# Designing a nanobody against a Bacteroidota SH3 domain-containing protein

The target, an SH3 domain-containing protein from Bacteroidota: MKTLTTILTLLILIGCSNHKSETSSTENRTELIPEPEQDTQEALDEPQVDQNTNKNEKCNCKGIVDWEQDVKVPVYNKPNGQLIDTVSHDIEGEDFLTFNLFDSEEDYFKVEIRRAISGQAKSGWIKKDDYLGTYASNYSDSDTLFLYSNPDKSSAPTDTITKYYTELYQILDCKSNWVKVRMEKGNKEYQGWMEPGMQCPSPYTTCN

The starting nanobody, numbered sequentially along its chain: EVQLVESGGGLVQAGGSLRLSCVASGIILDDDFMAWYRQPPGNERDWVATIVRSSTKYADSVKGRFTVSRDNAKNTLYLQMNSLEPEDTATYYCWDKETDIWGQGTLVTVSS

Predicted complex (target, then binder):
Amino acid sequence: MKTLTTILTLLILIGCSNHKSETSSTENRTELIPEPEQDTQEALDEPQVDQNTNKNEKCNCKGIVDWEQDVKVPVYNKPNGQLIDTVSHDIEGEDFLTFNLFDSEEDYFKVEIRRAISGQAKSGWIKKDDYLGTYASNYSDSDTLFLYSNPDKSSAPTDTITKYYTELYQILDCKSNWVKVRMEKGNKEYQGWMEPGMQCPSPYTTCN
Amino acid sequence: EVQLVESGGGLVQAGGSLRLSCVASGIILDDDFMAWYRQPPGNERDWVATIVRSSTKYADSVKGRFTVSRDNAKNTLYLQMNSLEPEDTATYYCWDKETDIWGQGTLVTVSS
């Protein structure tokens, strides 16, 4: 049962995507910061419960496109908008699509998507589908992966997964650093919010 | 028929302790996903604690004071409540996720 690990190790000789930050994106790129003393809208440290009507980013998460599927992912300029690109894995090069996730609408995610090793990032909207997800970080059979009713560790668990599974957890939604996920195994369906520490959005490592 | 029956509630002074029991009949609790909830007077039902196999989770308001456990030989789920506060006053319910069955509840009143 170590095939996954073996595959990941072979890929890891690249070591690129699991390094920090590739962040091409400095998402806040313009944010060079003098120690400003701005007063009015200091950063909202208060718990952002929701009143996110002012177009701030809803989340800051990562995801992957299922490396076992040879899919073409259309990228749009807005939900239900115009196609601006189509991206795909480089399967022969084992250079798989990953994305940063910033917003979630009914049927679309706002992302920066790229091939992990070589691709230039593309910003846009991609349609939600079951090949967009994250793996779970590895955990032993004596532990349990909890999924929660809200993106908050103090909320009630909705599901638990007591055996570690290597399947992709489809991302349904995001908030802060949490993702709402769904996974089916053996006629059972699991769904709930996955905490950041249990997310493993990489096809190259099991995050342990 | 499948039933969950809570007991052990009552009147206790702040700082005191109680142990609630939830006895199952008609099913074997084993390692099931089970939880305790409570409903304060006039309010909605709030999550308190969850147990699945040996793993446990607690609402912030009860961490460090309450402990959920179960005894499979007695087919019983427990909630040990220590350092009780007036805000813990509620009817406490146990719940089994797989069957979606609730108990009838047991009232806990914490006097100041």

Every structure and binding outcome described here is a computed prediction, not a measurement.

## 1. S55->D

With S55->D in CDR2, the design is superior to the starting nanobody by the score. Serine packs against the target's F146, and aspartate keeps that contact while adding a hydrogen bond to T144 in a target loop. The longer side chain, ending in a good hydrogen-bond acceptor, probably reaches a partner that serine cannot. This design becomes the running best, and D55 is carried forward.

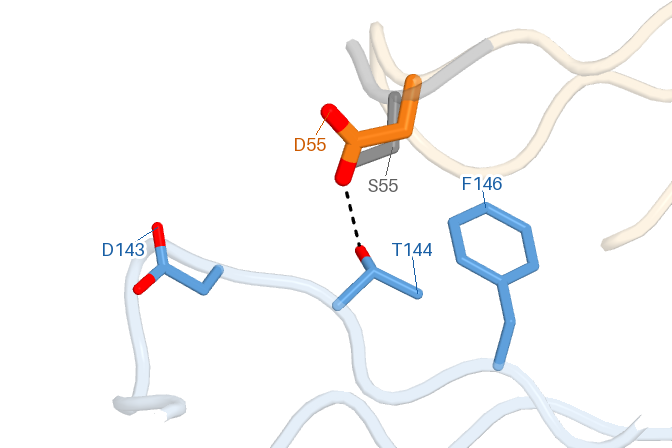
S55->D beside target D143, T144 and F146, with the old side chain in gray, the new one in orange and target residues in blue. Here and below, any dashes link polar atoms that lie close in one sampled model; a bond that most other predictions lack is treated as absent in the text.

## 2. F33->G + D55->G

Combining F33->G in CDR1 with D55->G makes the design far inferior to the running best by the score. Binder F33 normally lies across target P157, T158, D159 and T160, while D55 engages T144 and F146. Glycine has no side chain to offer either patch and also loosens the backbone. The nanobody can no longer be placed confidently, though either replacement could be responsible.

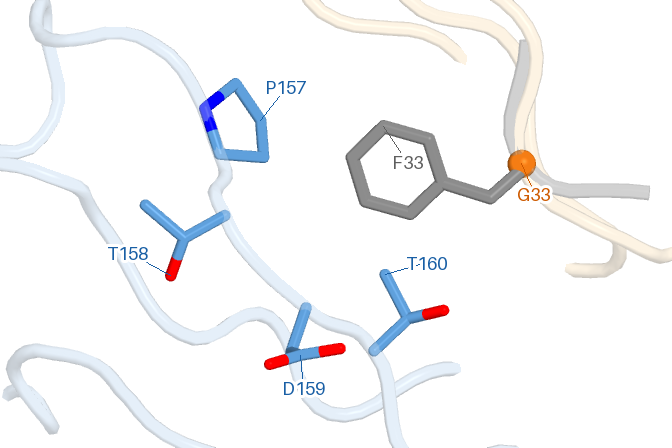
F33->G overlaid on the earlier design's pose, with target P157 through T160.

## 3. F33->H + R53->Y

By the score, F33->H + R53->Y is inferior to the running best. Histidine keeps target P157 and hydrogen-bonds to T160, but gives up the packing on T158 and D159. In the running best, CDR2's R53 hydrogen-bonds to the backbone of target D141 and D143 and rests against T162, whereas tyrosine finds no lasting contact. Both positions lose interactions, and the new hydrogen bond apparently does not compensate.

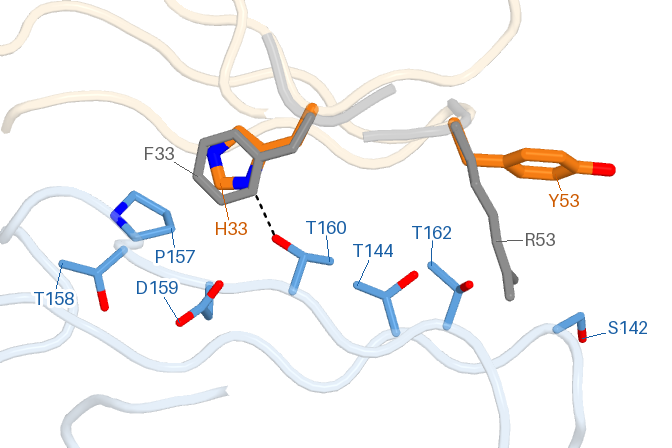
F33->H + R53->Y, with target S142, T144, P157 through T160 and T162.

## 4. R53->Q

On its own, R53->Q gives a design that is inferior by the score. Glutamine only grazes target T162, and the backbone hydrogen bonds to D141 and D143 disappear. It can donate hydrogen bonds, but it probably lacks the reach and positive charge that suit arginine to this acidic loop. Binder V52 picks up a contact with target F146, which does not rescue the design.

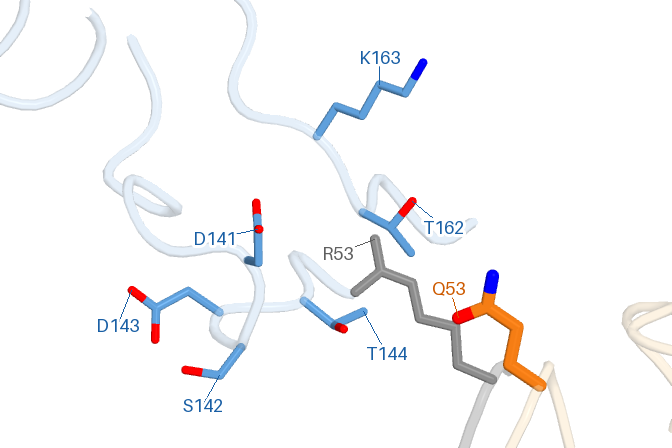
R53->Q near target D141 through T144, T162 and K163.

## 5. R53->N

The R53->N design is also inferior to the running best by the score. Asparagine is shorter than glutamine and holds no steady contact with the target, although binder V52 again gains target F146. Together, the two amides suggest that polarity alone cannot replace arginine's long arm and charged tip.

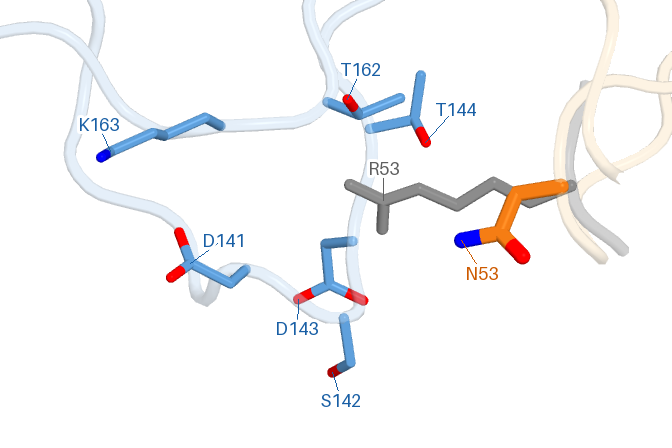
R53->N, with target D141 through T144, T162 and K163.

## 6. F33->Y + K97->H

Pairing F33->Y with K97->H in CDR3 leaves the design far inferior by the score, with no reliable binding pose. Binder K97 ordinarily packs against target D159 and forms a salt bridge with it, something a shorter, mostly neutral histidine is ill suited to do. Tyrosine meanwhile adds a hydroxyl to the ring that covers target P157 through T160. This pair cannot separate the two effects.

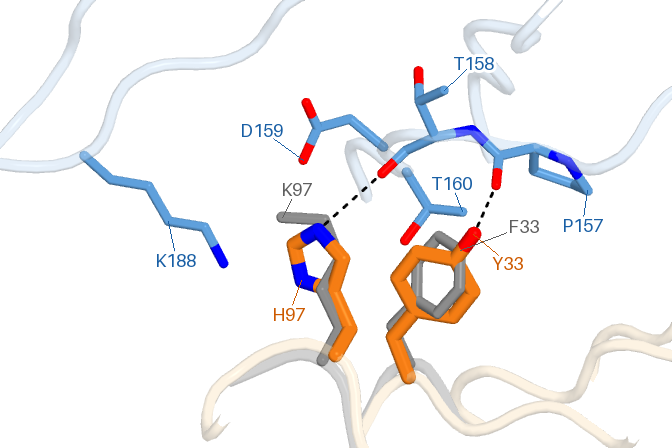
F33->Y + K97->H, with target P157 through T160 and K188.

## 7. V52->I + R53->I

The neighboring CDR2 replacements V52->I + R53->I are far inferior to the running best by the score. Valine packs on target T160, and isoleucine adds a carbon there. At binder position 53, isoleucine's side chain cannot make arginine's hydrogen bonds to the target loop. Extra bulk and lost anchoring may both matter, but the predicted pose is too uncertain to tell.

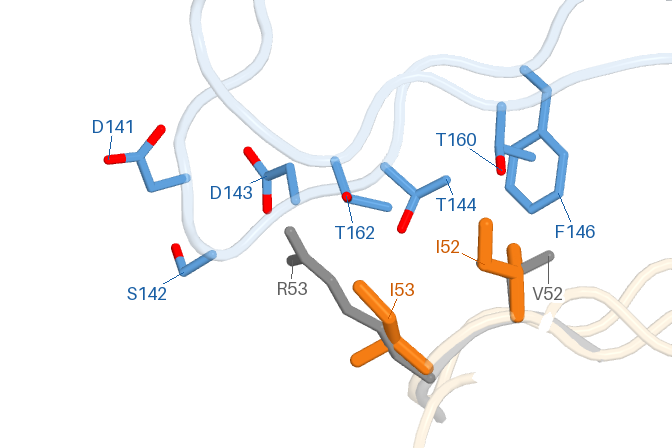
V52->I + R53->I laid onto the earlier pose, with target D141 through T144, F146, T160 and T162.

## 8. T50->S + V52->L

By the score, T50->S + V52->L in CDR2 is far inferior. Serine removes a methyl group from the binder residue that touches target P157, while leucine moves the branch point of the residue against T160 outward and enlarges it. No trustworthy pose emerges. Although both replacements look conservative, the result suggests that at least one of these positions depends on its exact shape.

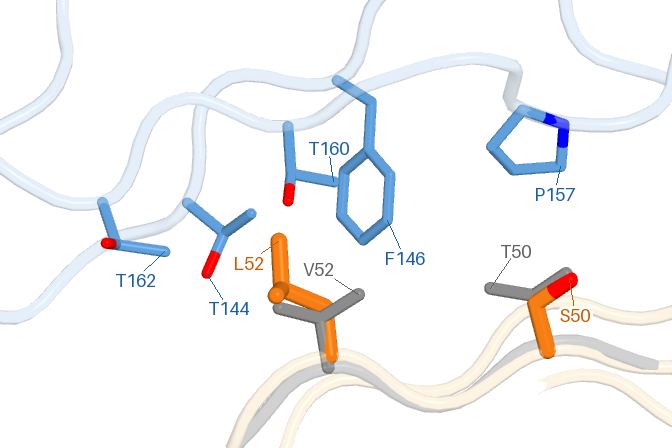
T50->S + V52->L superimposed on the earlier pose, beside target F146, P157 and T160.

## 9. R53->H + K97->N

With R53->H + K97->N, the design is far inferior by the score and cannot be positioned with confidence. Two long, positive binder side chains give way to shorter, largely neutral ones. That plausibly costs both the hydrogen bonds to the target's D141 and D143 backbone and the salt bridge to D159, though the share of each is unknown.

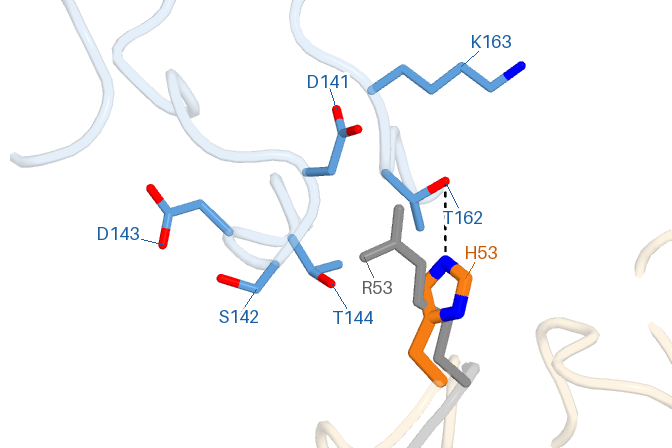
R53->H near target D141 through T144, T162 and K163.

## 10. V52->L + R53->G

Relative to the running best, V52->L + R53->G is far inferior by the score. Leucine changes the shape presented to target T160, and glycine removes the entire side chain that reaches D141, D143 and T162. The model settles on no dependable arrangement. Losing arginine is already costly alone, so leucine cannot be singled out.

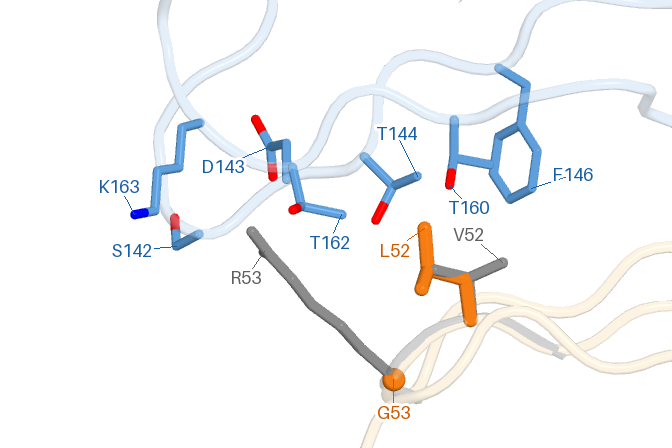
V52->L + R53->G placed on the earlier pose, with target S142 through T144, F146, T160 and T162.

## 11. R53->S + K57->Y

The design carrying R53->S + K57->Y is far inferior by the score, and its pose is unresolved. Binder K57, in CDR2, normally packs against target F146 and P157 and hydrogen-bonds to Y148. A rigid tyrosine ring may be unable to follow the path of that flexible chain, while serine at binder position 53 is probably too short to stand in for arginine.

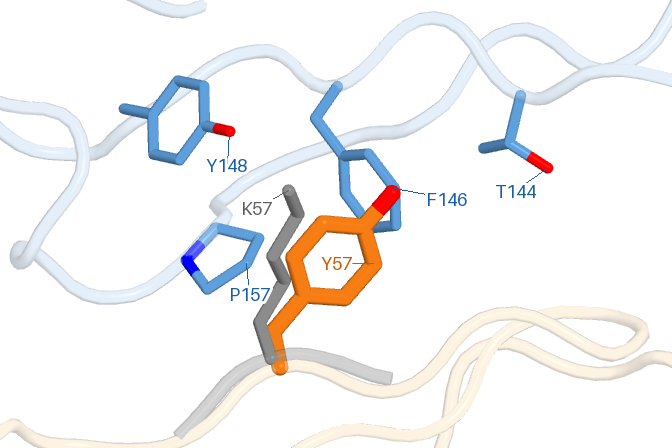
K57->Y overlaid on the earlier pose, among target T144, F146, Y148 and P157.

## 12. F33->W + R53->H

By the score, F33->W + R53->H is far inferior to the running best. Tryptophan brings a larger ring system to the site on target P157 through T160, and histidine lacks arginine's reach toward D141 and D143. Crowding at one site and lost hydrogen bonds at the other are plausible causes, but there is no credible pose in which to check them.

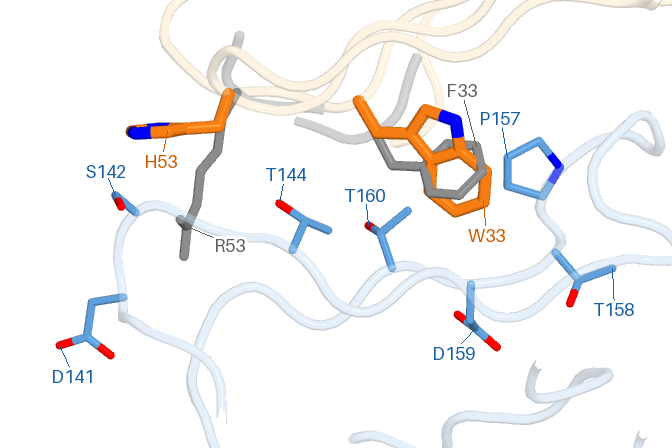
F33->W + R53->H, with target D141, S142, T144 and P157 through T160.

## 13. V52->I

Tried alone, V52->I is inferior by the score. Isoleucine keeps valine's packing on target T160 and adds F146, so the contacts do not explain the drop. The extra carbon may subtly disturb the fit of its neighbors. The loss is milder than in design 7, which suggests that R53->I contributes there.

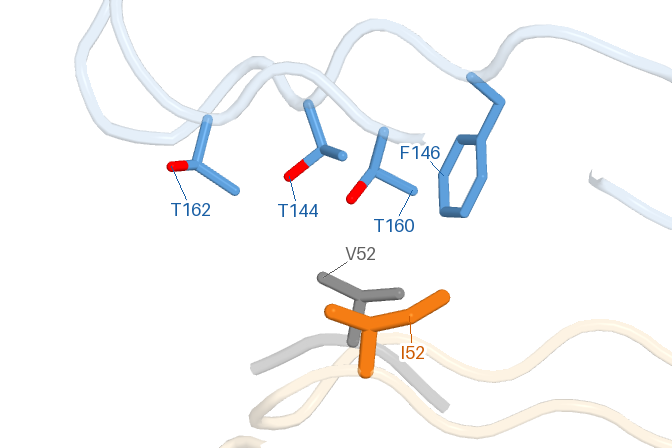
V52->I beside target T144, F146, T160 and T162.

## 14. F33->D

The single replacement F33->D is inferior to the running best by the score. Aspartate exchanges broad packing across target P157 through T160 for a hydrogen bond to T160, and binder V52 gains F146. A small, negative side chain probably covers this patch poorly and may be unwelcome near target D159. As with histidine in design 3, bonding to T160 does not appear to repay lost packing.

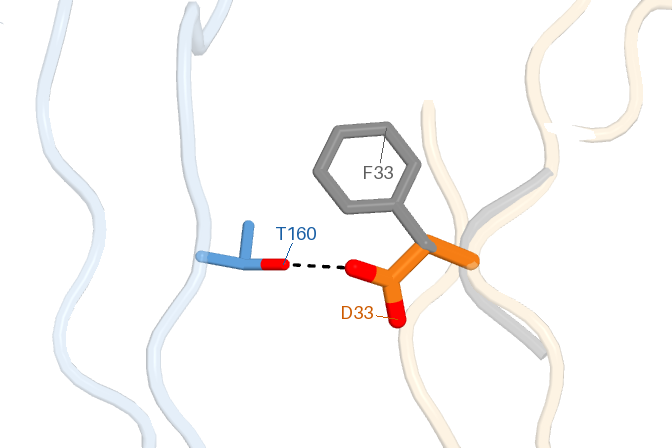
F33->D and target T160, with the old binder laid onto the new pose.

## 15. V52->L + K57->R

Together, V52->L + K57->R make a design that is far inferior by the score and has no convincing pose. Arginine preserves lysine's charge but brings a broader tip to target F146, Y148 and P157, while leucine again alters the fit at T160. Every design containing V52->L fares this poorly, which casts suspicion on leucine, but it never appears alone.

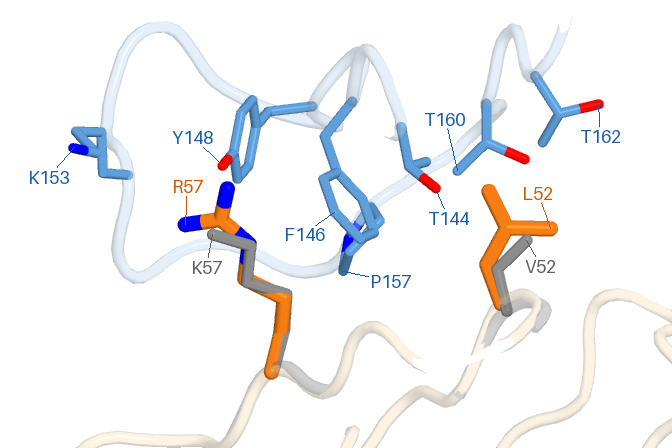
V52->L + K57->R set onto the earlier pose, with target F146, Y148, P157 and T160.

## 16. F33->Y

By itself, F33->Y is far inferior by the score. One added hydroxyl is enough to turn the packing on target P157 through T160 into an uncertain pose, perhaps because the tip of the ring has no room or no polar partner. This replacement could therefore account for design 6 without any contribution from K97->H.

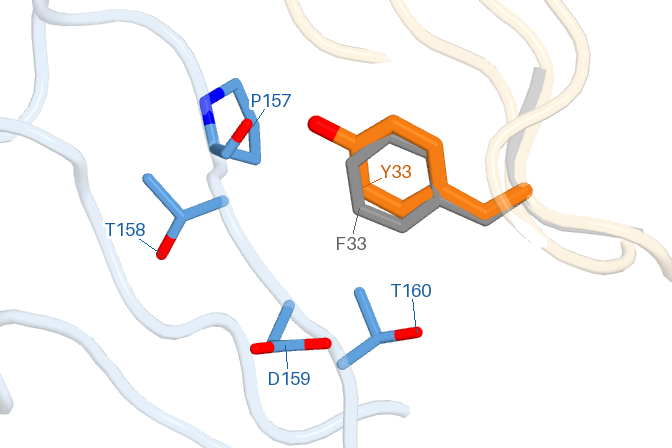
F33->Y superimposed on the earlier pose, against target P157 through T160.

## 17. F33->M + T99->Y

With F33->M + T99->Y, the design is far superior to the running best by the score. Methionine covers the same target residues as phenylalanine, P157 through T160, and its flexible, nonpolar chain may follow that surface more comfortably. At binder position 99, in CDR3, neither threonine nor tyrosine touches the target steadily, so any effect there is probably indirect. Binder V52 gains target F146, but it does so in inferior designs too. The contacts do not explain a gain this large, and neither replacement can be credited separately. Both are kept in the new running best.

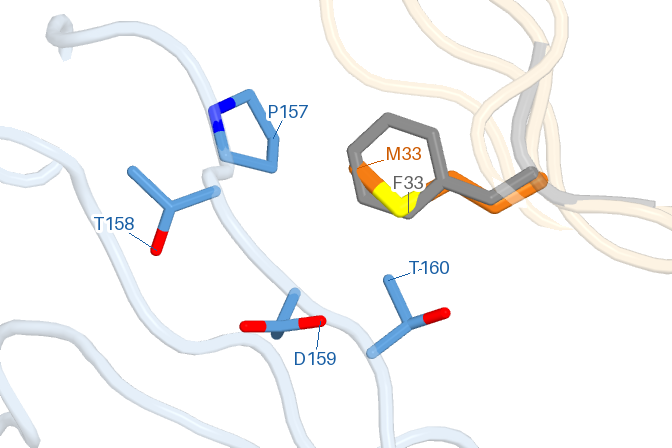
F33->M against target P157, T158, D159 and T160.

## The best design and what the target wants

The best design overall carries F33->M + S55->D + T99->Y and is far superior to the start by the score, with a confidently predicted interface.

Its sequence: EVQLVESGGGLVQAGGSLRLSCVASGIILDDDMMAWYRQPPGNERDWVATIVRSDTKYADSVKGRFTVSRDNAKNTLYLQMNSLEPEDTATYYCWDKEYDIWGQGTLVTVSS

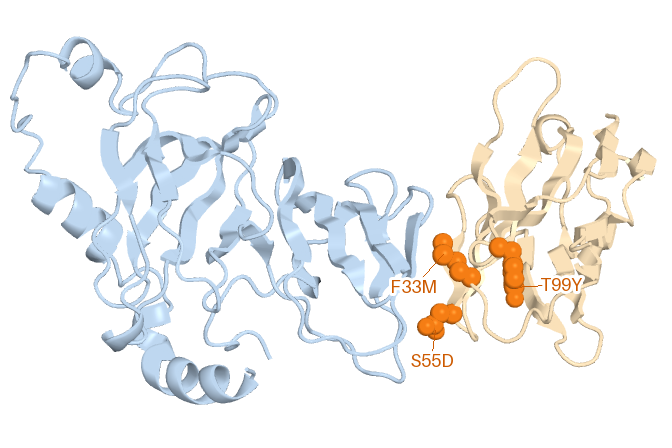
The whole final complex, with the target in pale blue, the binder in pale orange and side chains that differ from the start as orange spheres.

The predictions favor nonpolar coverage of target P157 through T160 by binder position 33, using methionine (tested only alongside Y99) or phenylalanine. Around it, binder W47 packs on target S155 through P157, T50 on P157, and a compact V52 on F146 and T160.

Around that packing, they favor polar side chains with the right reach. Binder D55 hydrogen-bonds to target T144 and is the only replacement shown to help alone. Position 53 appears to need arginine, which in the best design hydrogen-bonds to the backbone of target D141 and to both the backbone and side chain of T162. Binder K57 lies against target F146 and P157 while bonding to Y148. In CDR3, K97 and E98 form salt bridges with target D159 and K188, respectively. Binder W47 and E98 are never varied, and T50, K57 and K97 change only in pairs, so their individual importance is less certain.

The predictions argue against tyrosine or aspartate at binder position 33, larger side chains at 52, and shorter, neutral ones at 53. On this target, they favor a close fit and well-placed hydrogen bonds over simply adding contacts.